# Residue replacements in a minibinder against a STAS domain-containing protein

Target, a STAS domain-containing protein from Eubacteriales: MIYTQVLGGNSKVYIKVKGYLNNNEIKTFVNDYRDKIKGIKTSKYNLIIDVDPFDADNFSDIKNVCMMFYKTGYKKIYLIDPNNYIMSNIKLNPIEKKMFLKAVKIVNSDLDIK

Starting binder, a 78-residue minibinder and the first reference: MSAADRELDRLYDQLLDAMFRDPANKPITQAFAERIFSSPEPDPYRALQQVSDELPDAAEDPEVRAIMERIRDVPRPN

The predicted pose of the binder on its target:
């Protein structure tokens, strides 16, 4: 399961990832995400990606979703991934990894986010 | 890993630090990221050449421009 919540009062977009992600679910999520952010000025918003244990049919699709988040133009992107599911599974080469770690702040909980 | 490879690795890290430090660099940073992440076997040297050719005015940050020039000048086997 992967879903989007826009928290306009806090200028946050919240993404939850958990369980199993098939290709249909990823496609549905991308369409829903794009619809939900159309009406906001994303440069004023932080993105929060909250990851529980999950699996996916194709982790290259997860990489494409991460690129979509970067291209949206958020103020800051935070990744809550205490079990390191994203970095362990999306197989980034050295330059991709360097870029990911510059674009995204990895944190252990929402307490580390302002 | 060769001495040239270690120098390139260090220079790419410095480039990304500079690119992400100033939001004004976002057009060139995004163009570079798109070329890196869209390829199954990315070549960052070729990606930088393509970005420089397509966005010649986007690297207005003198630090970013200087690092890109240093990367170009590292000796390469071919």
């Amino acid at each position: 399961m992967i879903y989007t919540q826009v928290l306009g009062g806090n200028s946050k977009v919240y993404i939850k990832v958990k369980g199993y992600l098939n290709n249909n679910e990823i496609k549905t999520f991308v369409n829903d995400y794009r619809d939900k952010i159309k009406g906001i000025k994303t440069s004023k918003y932080n993105l929060i990606i909250d990851v529980d244990p999950f699996d996916a049919d194709n982790f290259s699709d997860i990489k494409n979703v991460c690129m979509m988040f970067y291209k949206t133009g958020y103020k800051k992107i935070y990744l809550i991934d205490p079990n390191n599911y994203i970095m362990s599974n999306i197989k980034l080469n050295p330059i991709e990894k360097k870029m990911f770690l510059k674009a995204v702040k990895i944190v252990n909980s929402d307490l580390d986010i302002k | 890993m060769s001495a040239a490879d270690r120098e390139l690795d260090r220079l790419y890290d410095q480039l990304l630090d500079a690119m992400f430090r100033d939001p004004a660099n976002k057009p060139i940073t995004q163009a570079f990221a798109e070329r890196i992440f869209s390829s199954p076997e990315p070549d960052p040297y070729r990606a930088l050449q393509q970005v420089s050719d397509e966005l010649p005015d986007a690297a207005e940050d003198p630090e970013v421009r200087a690092i890109m020039e240093r990367i170009r000048d590292v000796p390469r086997p071919n």

Every structure and every binding effect described here is a computational prediction; none has been measured in a laboratory.

## Q30R + F32Y

Both replacements fall on the binder's helix 2. In the reference, Q30 rests against the target's Y70, and F32 covers the target's M99. The candidate exchanges the neutral amide for a positively charged arginine and adds a hydroxyl to the phenylalanine ring.

Computed binding goes down sharply, and the reference stays. The model finds no definite placement for the binder, so the new contacts cannot be described. Arginine brings positive charge close to the target's K71, which may contribute, but the two replacements are not separated.

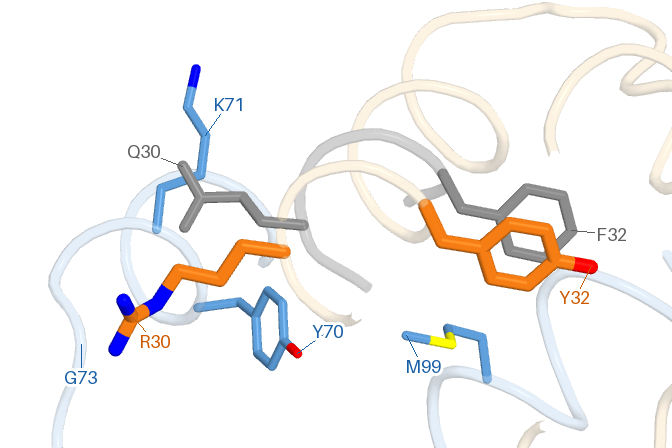
Close-up of Q30R and F32Y, with the old side chains gray, the new ones orange, and the target's Y70, K71, G73 and M99 blue. Dashes in these pictures mark polar contacts in a single prediction; the text counts only contacts that most of the models share.

## L16G

L16 lies on helix 1 of the binder, where it touches K98, M99 and K102 of the target. Glycine takes away the whole side chain.

This candidate is predicted to diminish binding severely, so the reference is unchanged. No reliable arrangement of the complex emerges. The likely reason is the loss of greasy surface against M99 and the lysines' carbon chains; glycine also tends to loosen a helix.

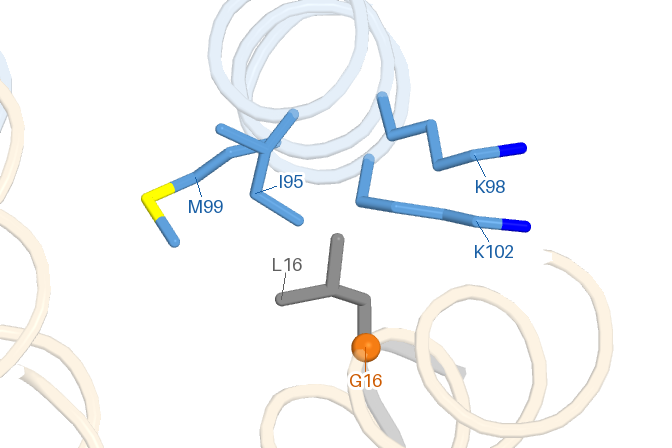
Close-up of L16G, laid onto the earlier design's pose, with the target's I95, K98, M99 and K102.

## K26N + F37V

On helix 2, K26 only grazes the target's Y70, G73 and Y74, whereas F37 covers M67, E96 and M99. The candidate shortens the first side chain, removing its charge, and replaces the second with a smaller, non-aromatic one.

The pair is predicted to destabilize the complex strongly, and the reference is kept. Again the binder has no settled position. Valine offers less surface than phenylalanine to M67 and M99, a plausible cause, though K26N could also contribute.

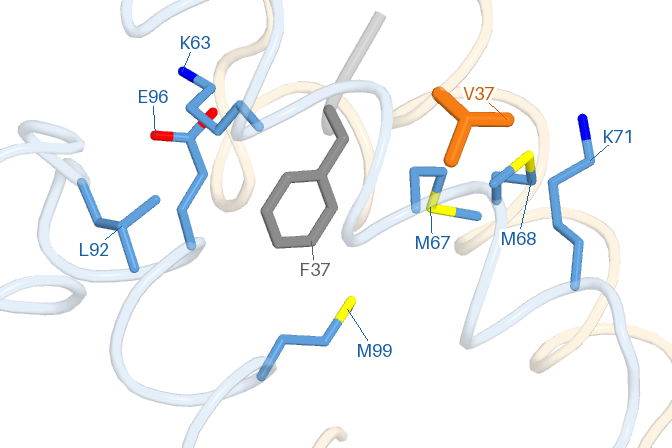
Close-up of F37V, laid onto the earlier design's pose, with the target's K63, M67, M68, K71, L92, E96 and M99.

## D17S + E34S

D17, on helix 1, forms a salt bridge with the target's K102. E34, on helix 2, forms one with K71 and also lies against M67 and K71. Serine at both positions removes two negative charges.

Predicted affinity is about level with the reference, which is retained. S17 now hydrogen-bonds to K102 and S34 to K71, while the binder's D13 loses its own salt bridge with K102. The remaining polar contacts may make up for much of the lost charge.

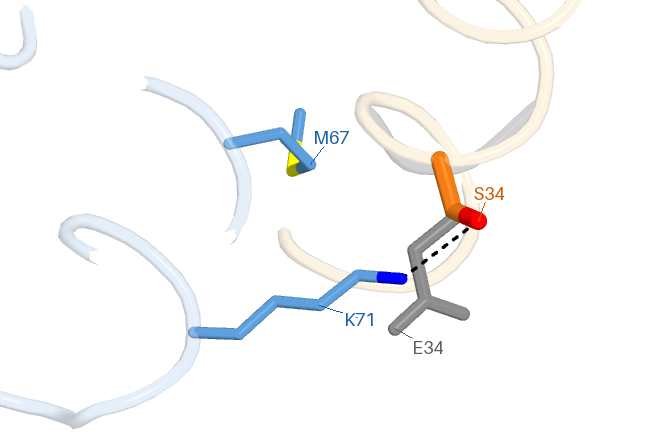
Close-up of E34S, with the target's M67 and K71.

## L16F

The binder's L16 again, touching K98, M99 and K102 of the target, is this time replaced by a larger, aromatic side chain.

The change is expected to enhance affinity, and the F16 design becomes the new reference. F16 meets the same three target residues. Elsewhere, the side chain of Y12 gains a hydrogen bond to the backbone of I95, while D13 and D17 lose their salt bridges with K102. The bigger ring may cover more greasy surface, apparently outweighing the lost charge pairs.

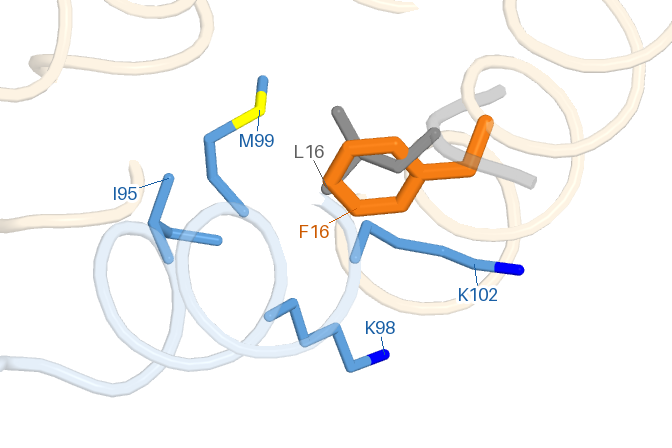
Close-up of L16F, with the target's I95, K98, M99 and K102.

## E34D

In the F16 reference, E34 on helix 2 both lies against the target's K71 and pairs with its charge. Aspartate keeps the negative charge on a side chain one carbon shorter.

The complex is predicted to be less stable, and the reference remains. D34 retains the salt bridge but not the broader contact with K71, and Y12 loses its hydrogen bond to I95. Shorter reach may play a part, yet the still shorter S34 was tolerated alongside D17S in the L16 design, so length alone is not a full explanation.

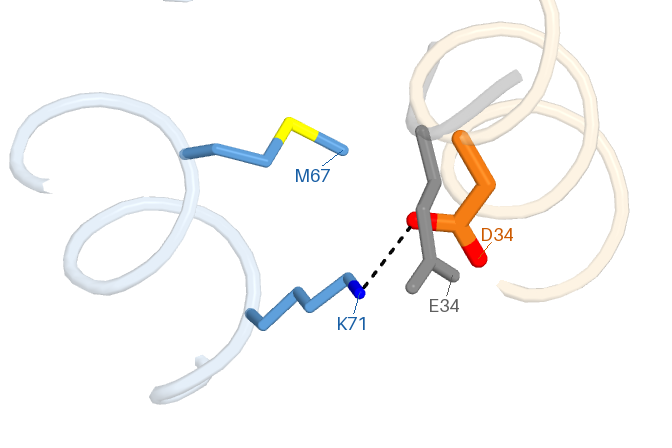
Close-up of E34D, with the target's M67 and K71.

## F20M + A33I

F20, on helix 1, lies against the target's K102. A33, on helix 2, is a small residue set against Y70 and M99. Here the aromatic ring gives way to a flexible methionine, and the alanine to a much bulkier isoleucine.

Binding is predicted to fall by a wide margin; the reference holds. The model cannot place the binder with any certainty. Isoleucine may be too large for the space beside Y70 and M99, but F20M could be responsible instead.

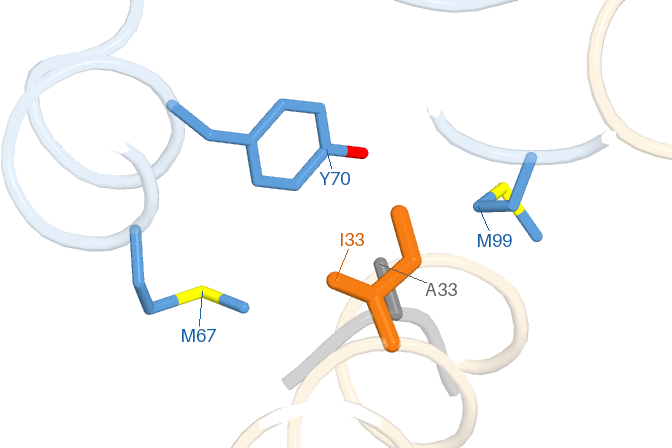
Close-up of A33I, with the target's M67, Y70 and M99.

## F16L + Q30M

F16 touches the target's K98, M99 and K102. On helix 2, Q30 sits against Y70 and K71, and its side chain hydrogen-bonds to the backbone of K71. The candidate restores leucine at 16 and puts a greasy methionine at 30.

Computed binding goes down, leaving the reference in place. L16 reaches the same three residues and M30 still touches Y70 and K71, but without the hydrogen bond. F16L alone would recreate the starting design, already ranked below this reference, so any separate effect of Q30M remains unclear.

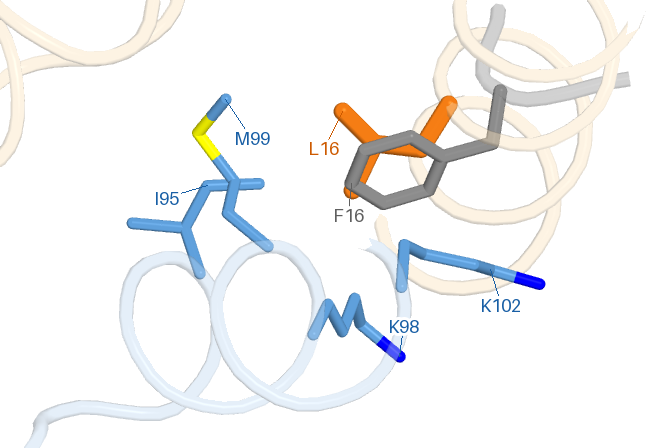
Close-up of F16L in the candidate with Q30M, with the target's I95, K98, M99 and K102.

## A3P

A3 is near the beginning of helix 1 and has no steady contact with the target. Proline makes the backbone there more rigid.

No real change in affinity is predicted, and the reference stands. P3 does not reach the target either; the only listed difference is that the binder's P44 no longer touches P94. A position this remote from the interface would be expected to matter little.

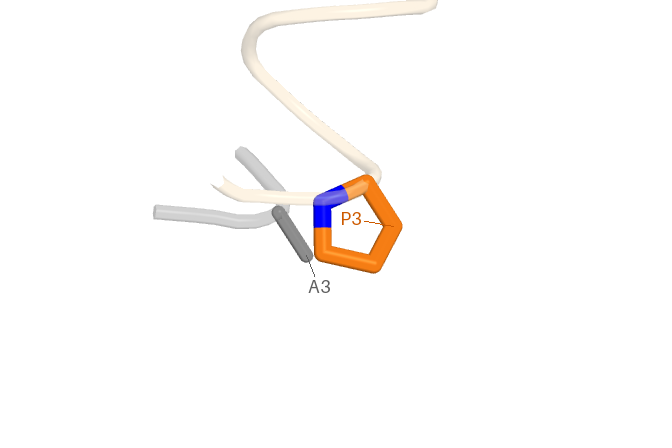
Close-up of A3P, where no target residue is near enough to be drawn.

## F16L + P77D

F16 keeps its contacts with the target's K98, M99 and K102 in the reference, while P77, in the loop at the binder's far end, touches nothing on the target. Leucine returns at 16, and 77 gains a negative charge.

This candidate is expected to reduce affinity and is not carried forward. L16 keeps K98 and M99 but not K102, Y12 loses its hydrogen bond to I95, and D77 makes no contact. The smaller side chain at 16 is the likelier cause, as F16L alone points the same way.

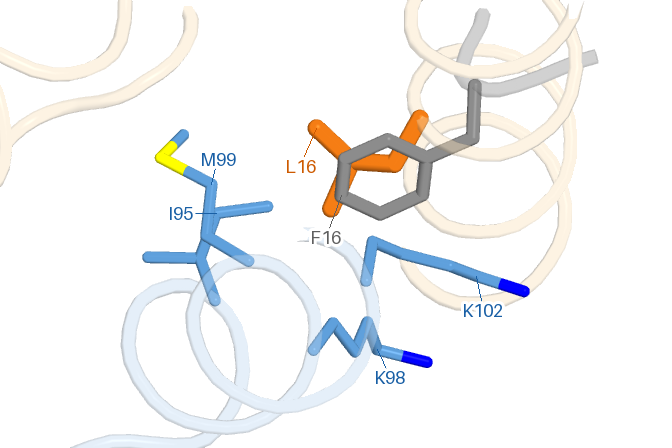
Close-up of F16L in the candidate with P77D, with the target's I95, K98, M99 and K102.

## I36N

I36, on helix 2, lies against the target's I95 and E96. Asparagine swaps its greasy side chain for a polar one.

A large loss of binding is predicted, and the reference is unchanged. The binder's position on the target becomes uncertain. A polar amide is probably a poor partner for I95.

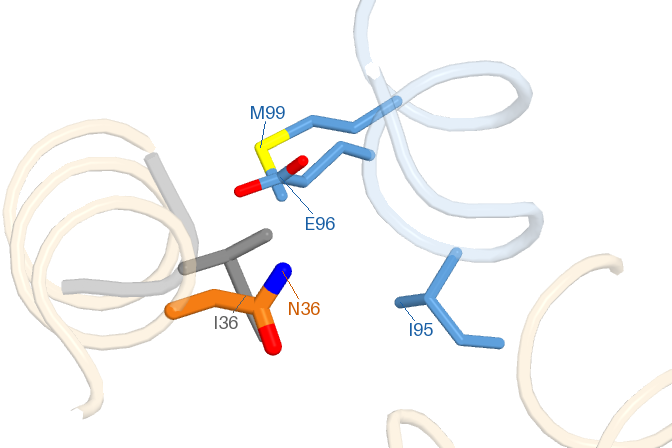
Close-up of I36N, with the target's I95, E96 and M99.

## L48R

L48, on helix 3, touches the target's I95. Arginine is longer and positively charged.

The replacement is predicted to destabilize the complex severely, so the reference is retained. R48 still touches I95, but Y12 loses its hydrogen bond to the backbone there, and F16 loses K102. Placing a charge where a greasy side chain met isoleucine is the probable fault.

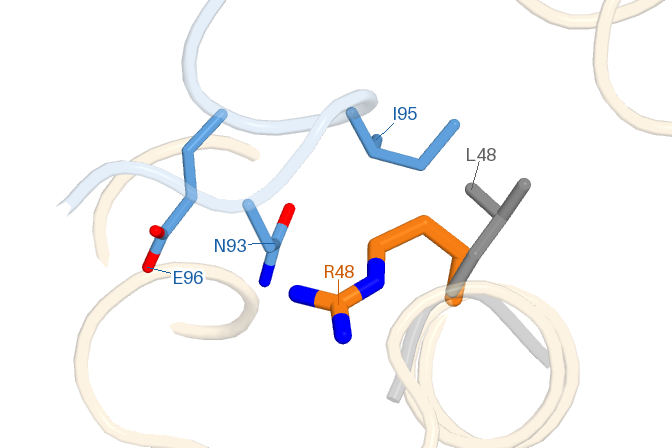
Close-up of L48R, with the target's N93, I95 and E96.

## Y12F

Y12, on helix 1, touches the target's I95 and K98, and its side chain hydrogen-bonds to the backbone of I95. Phenylalanine keeps the ring and drops the hydroxyl.

Predicted affinity declines, and the reference stays. F12 still rests on I95, but the hydrogen bond and the contact with K98 are gone. The missing hydroxyl is the simplest explanation.

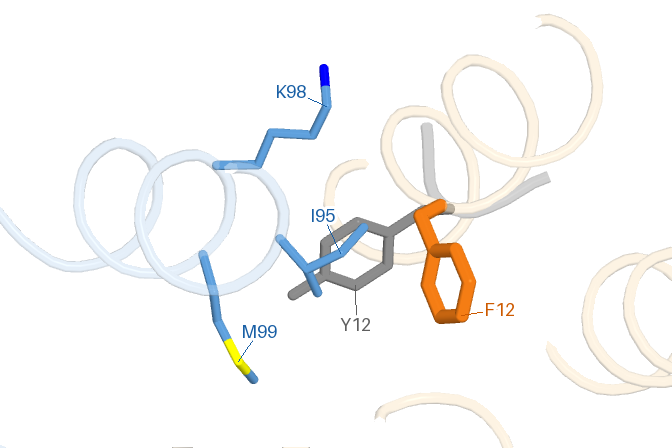
Close-up of Y12F, with the target's I95, K98 and M99.

## F16L + E34D

This candidate joins two replacements already seen: leucine for F16, which touches K98, M99 and K102 of the target, and aspartate for E34, which lies against K71 and forms a salt bridge with it.

The pair is predicted to diminish binding, and the reference is kept. L16 touches the same three residues and D34 keeps only its salt bridge, while Y12 loses its contacts with I95 and K98. Each replacement alone also ranks below this reference, so both may contribute.

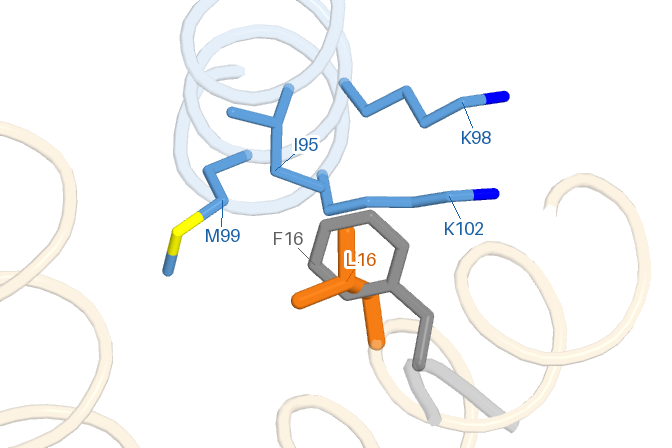
Close-up of F16L in the candidate with E34D, with the target's I95, K98, M99 and K102.

## F16L + P56A

Leucine again replaces F16, the neighbor of the target's K98, M99 and K102. The second replacement is on helix 3, where P56 has no steady contact with the target; alanine is small and suits a helix well.

Computed binding goes up by a large margin, and this candidate becomes the new reference. L16 holds the same three residues, D17 regains its salt bridge with K102, and F20 gains A103. A56 still touches nothing. Because F16L alone only restores the starting design, P56A accounts for the large gain over that design. Perhaps alanine steadies helix 3, but the contacts cannot show this.

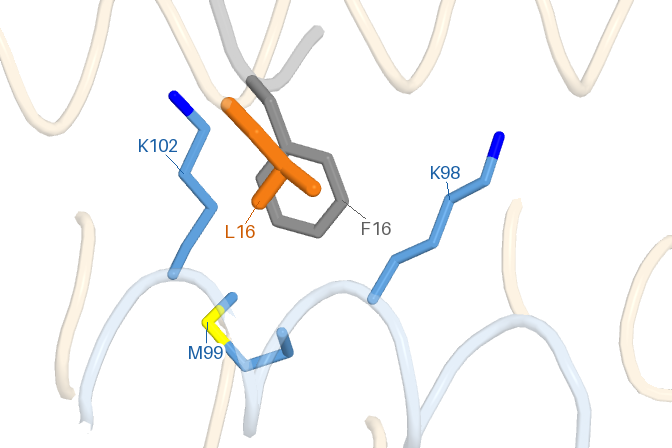
Close-up of F16L in the candidate with P56A, with the target's K98, M99 and K102.

## R35K

R35 is on helix 2 but has no steady contact with the target. Lysine preserves its positive charge.

Affinity is predicted to be essentially the same, and the reference is kept. K35 makes no target contact either, which fits a like-for-like exchange away from the interface.

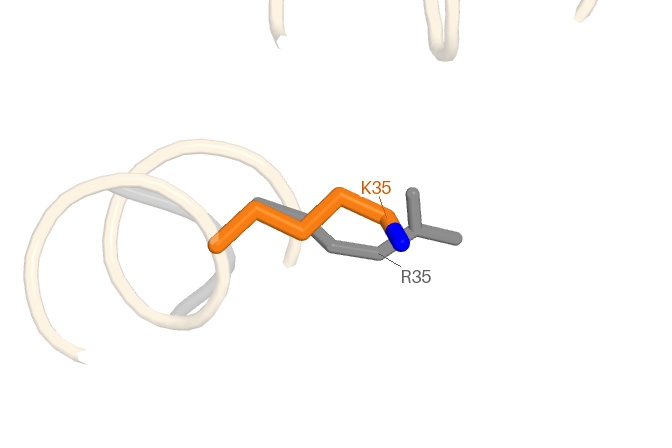
Close-up of R35K, where no target residue is near enough to be drawn.

## P44Y

P44, on helix 3, touches the target's N93, P94 and I95. Tyrosine is larger and aromatic, with a hydroxyl.

The prediction is a near tie, so the reference remains. Y44 meets the same three residues. The binder's F37 gains L92, while D9 loses its salt bridge with K98; these changes may roughly cancel.

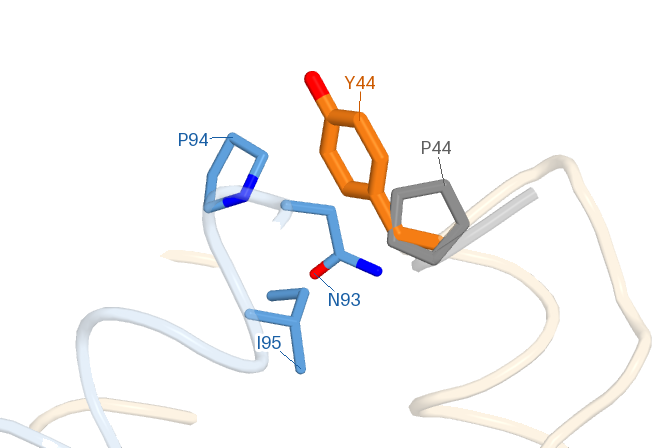
Close-up of P44Y, with the target's N93, P94 and I95.

## The final design

The best design overall is the F16L + P56A candidate. It differs from the starting binder only by alanine at 56, and is predicted to bind far better.

Final binder: MSAADRELDRLYDQLLDAMFRDPANKPITQAFAERIFSSPEPDPYRALQQVSDELADAAEDPEVRAIMERIRDVPRPN

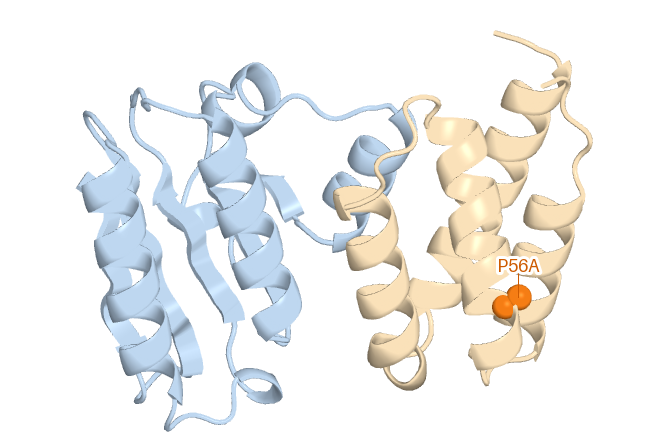
The whole final complex, with the target pale blue, the binder pale orange, and the side chains that differ from the start shown as orange spheres.

## What this target wants from a binder

The predictions favor a greasy core ringed by polar and acidic groups. On helix 1, position 16 needs a substantial greasy side chain against the target's K98, M99 and K102. Glycine fails there; phenylalanine beats leucine while P56 is present, but was never tried with A56. Y12 is best kept for both its ring and its hydroxyl, which serve I95.

On helix 2, I36 should stay greasy beside I95 and E96. F37, F32 and F20 supply aromatic surface around M99, and A33 is small; changes at these four were predicted to be costly, but only in pairs, so their individual weights are uncertain. On helix 3, L48 should remain greasy against I95, while position 44 accepts either proline or tyrosine.

The target's K71, K98 and K102 suit acidic partners: E34, D9, D13 and D17. Yet no single salt bridge looks decisive, since serine at 17 and 34 together was tolerated. At 34, glutamate is still favored over aspartate.

What to avoid is a polar or charged side chain facing I95, and a missing side chain at 16. Arginine at 30 is also suspect, though it was tested only with F32Y. Finally, residues that never touch the target deserve attention: P56A is predicted to bring a large gain, whereas A3P and R35K change little.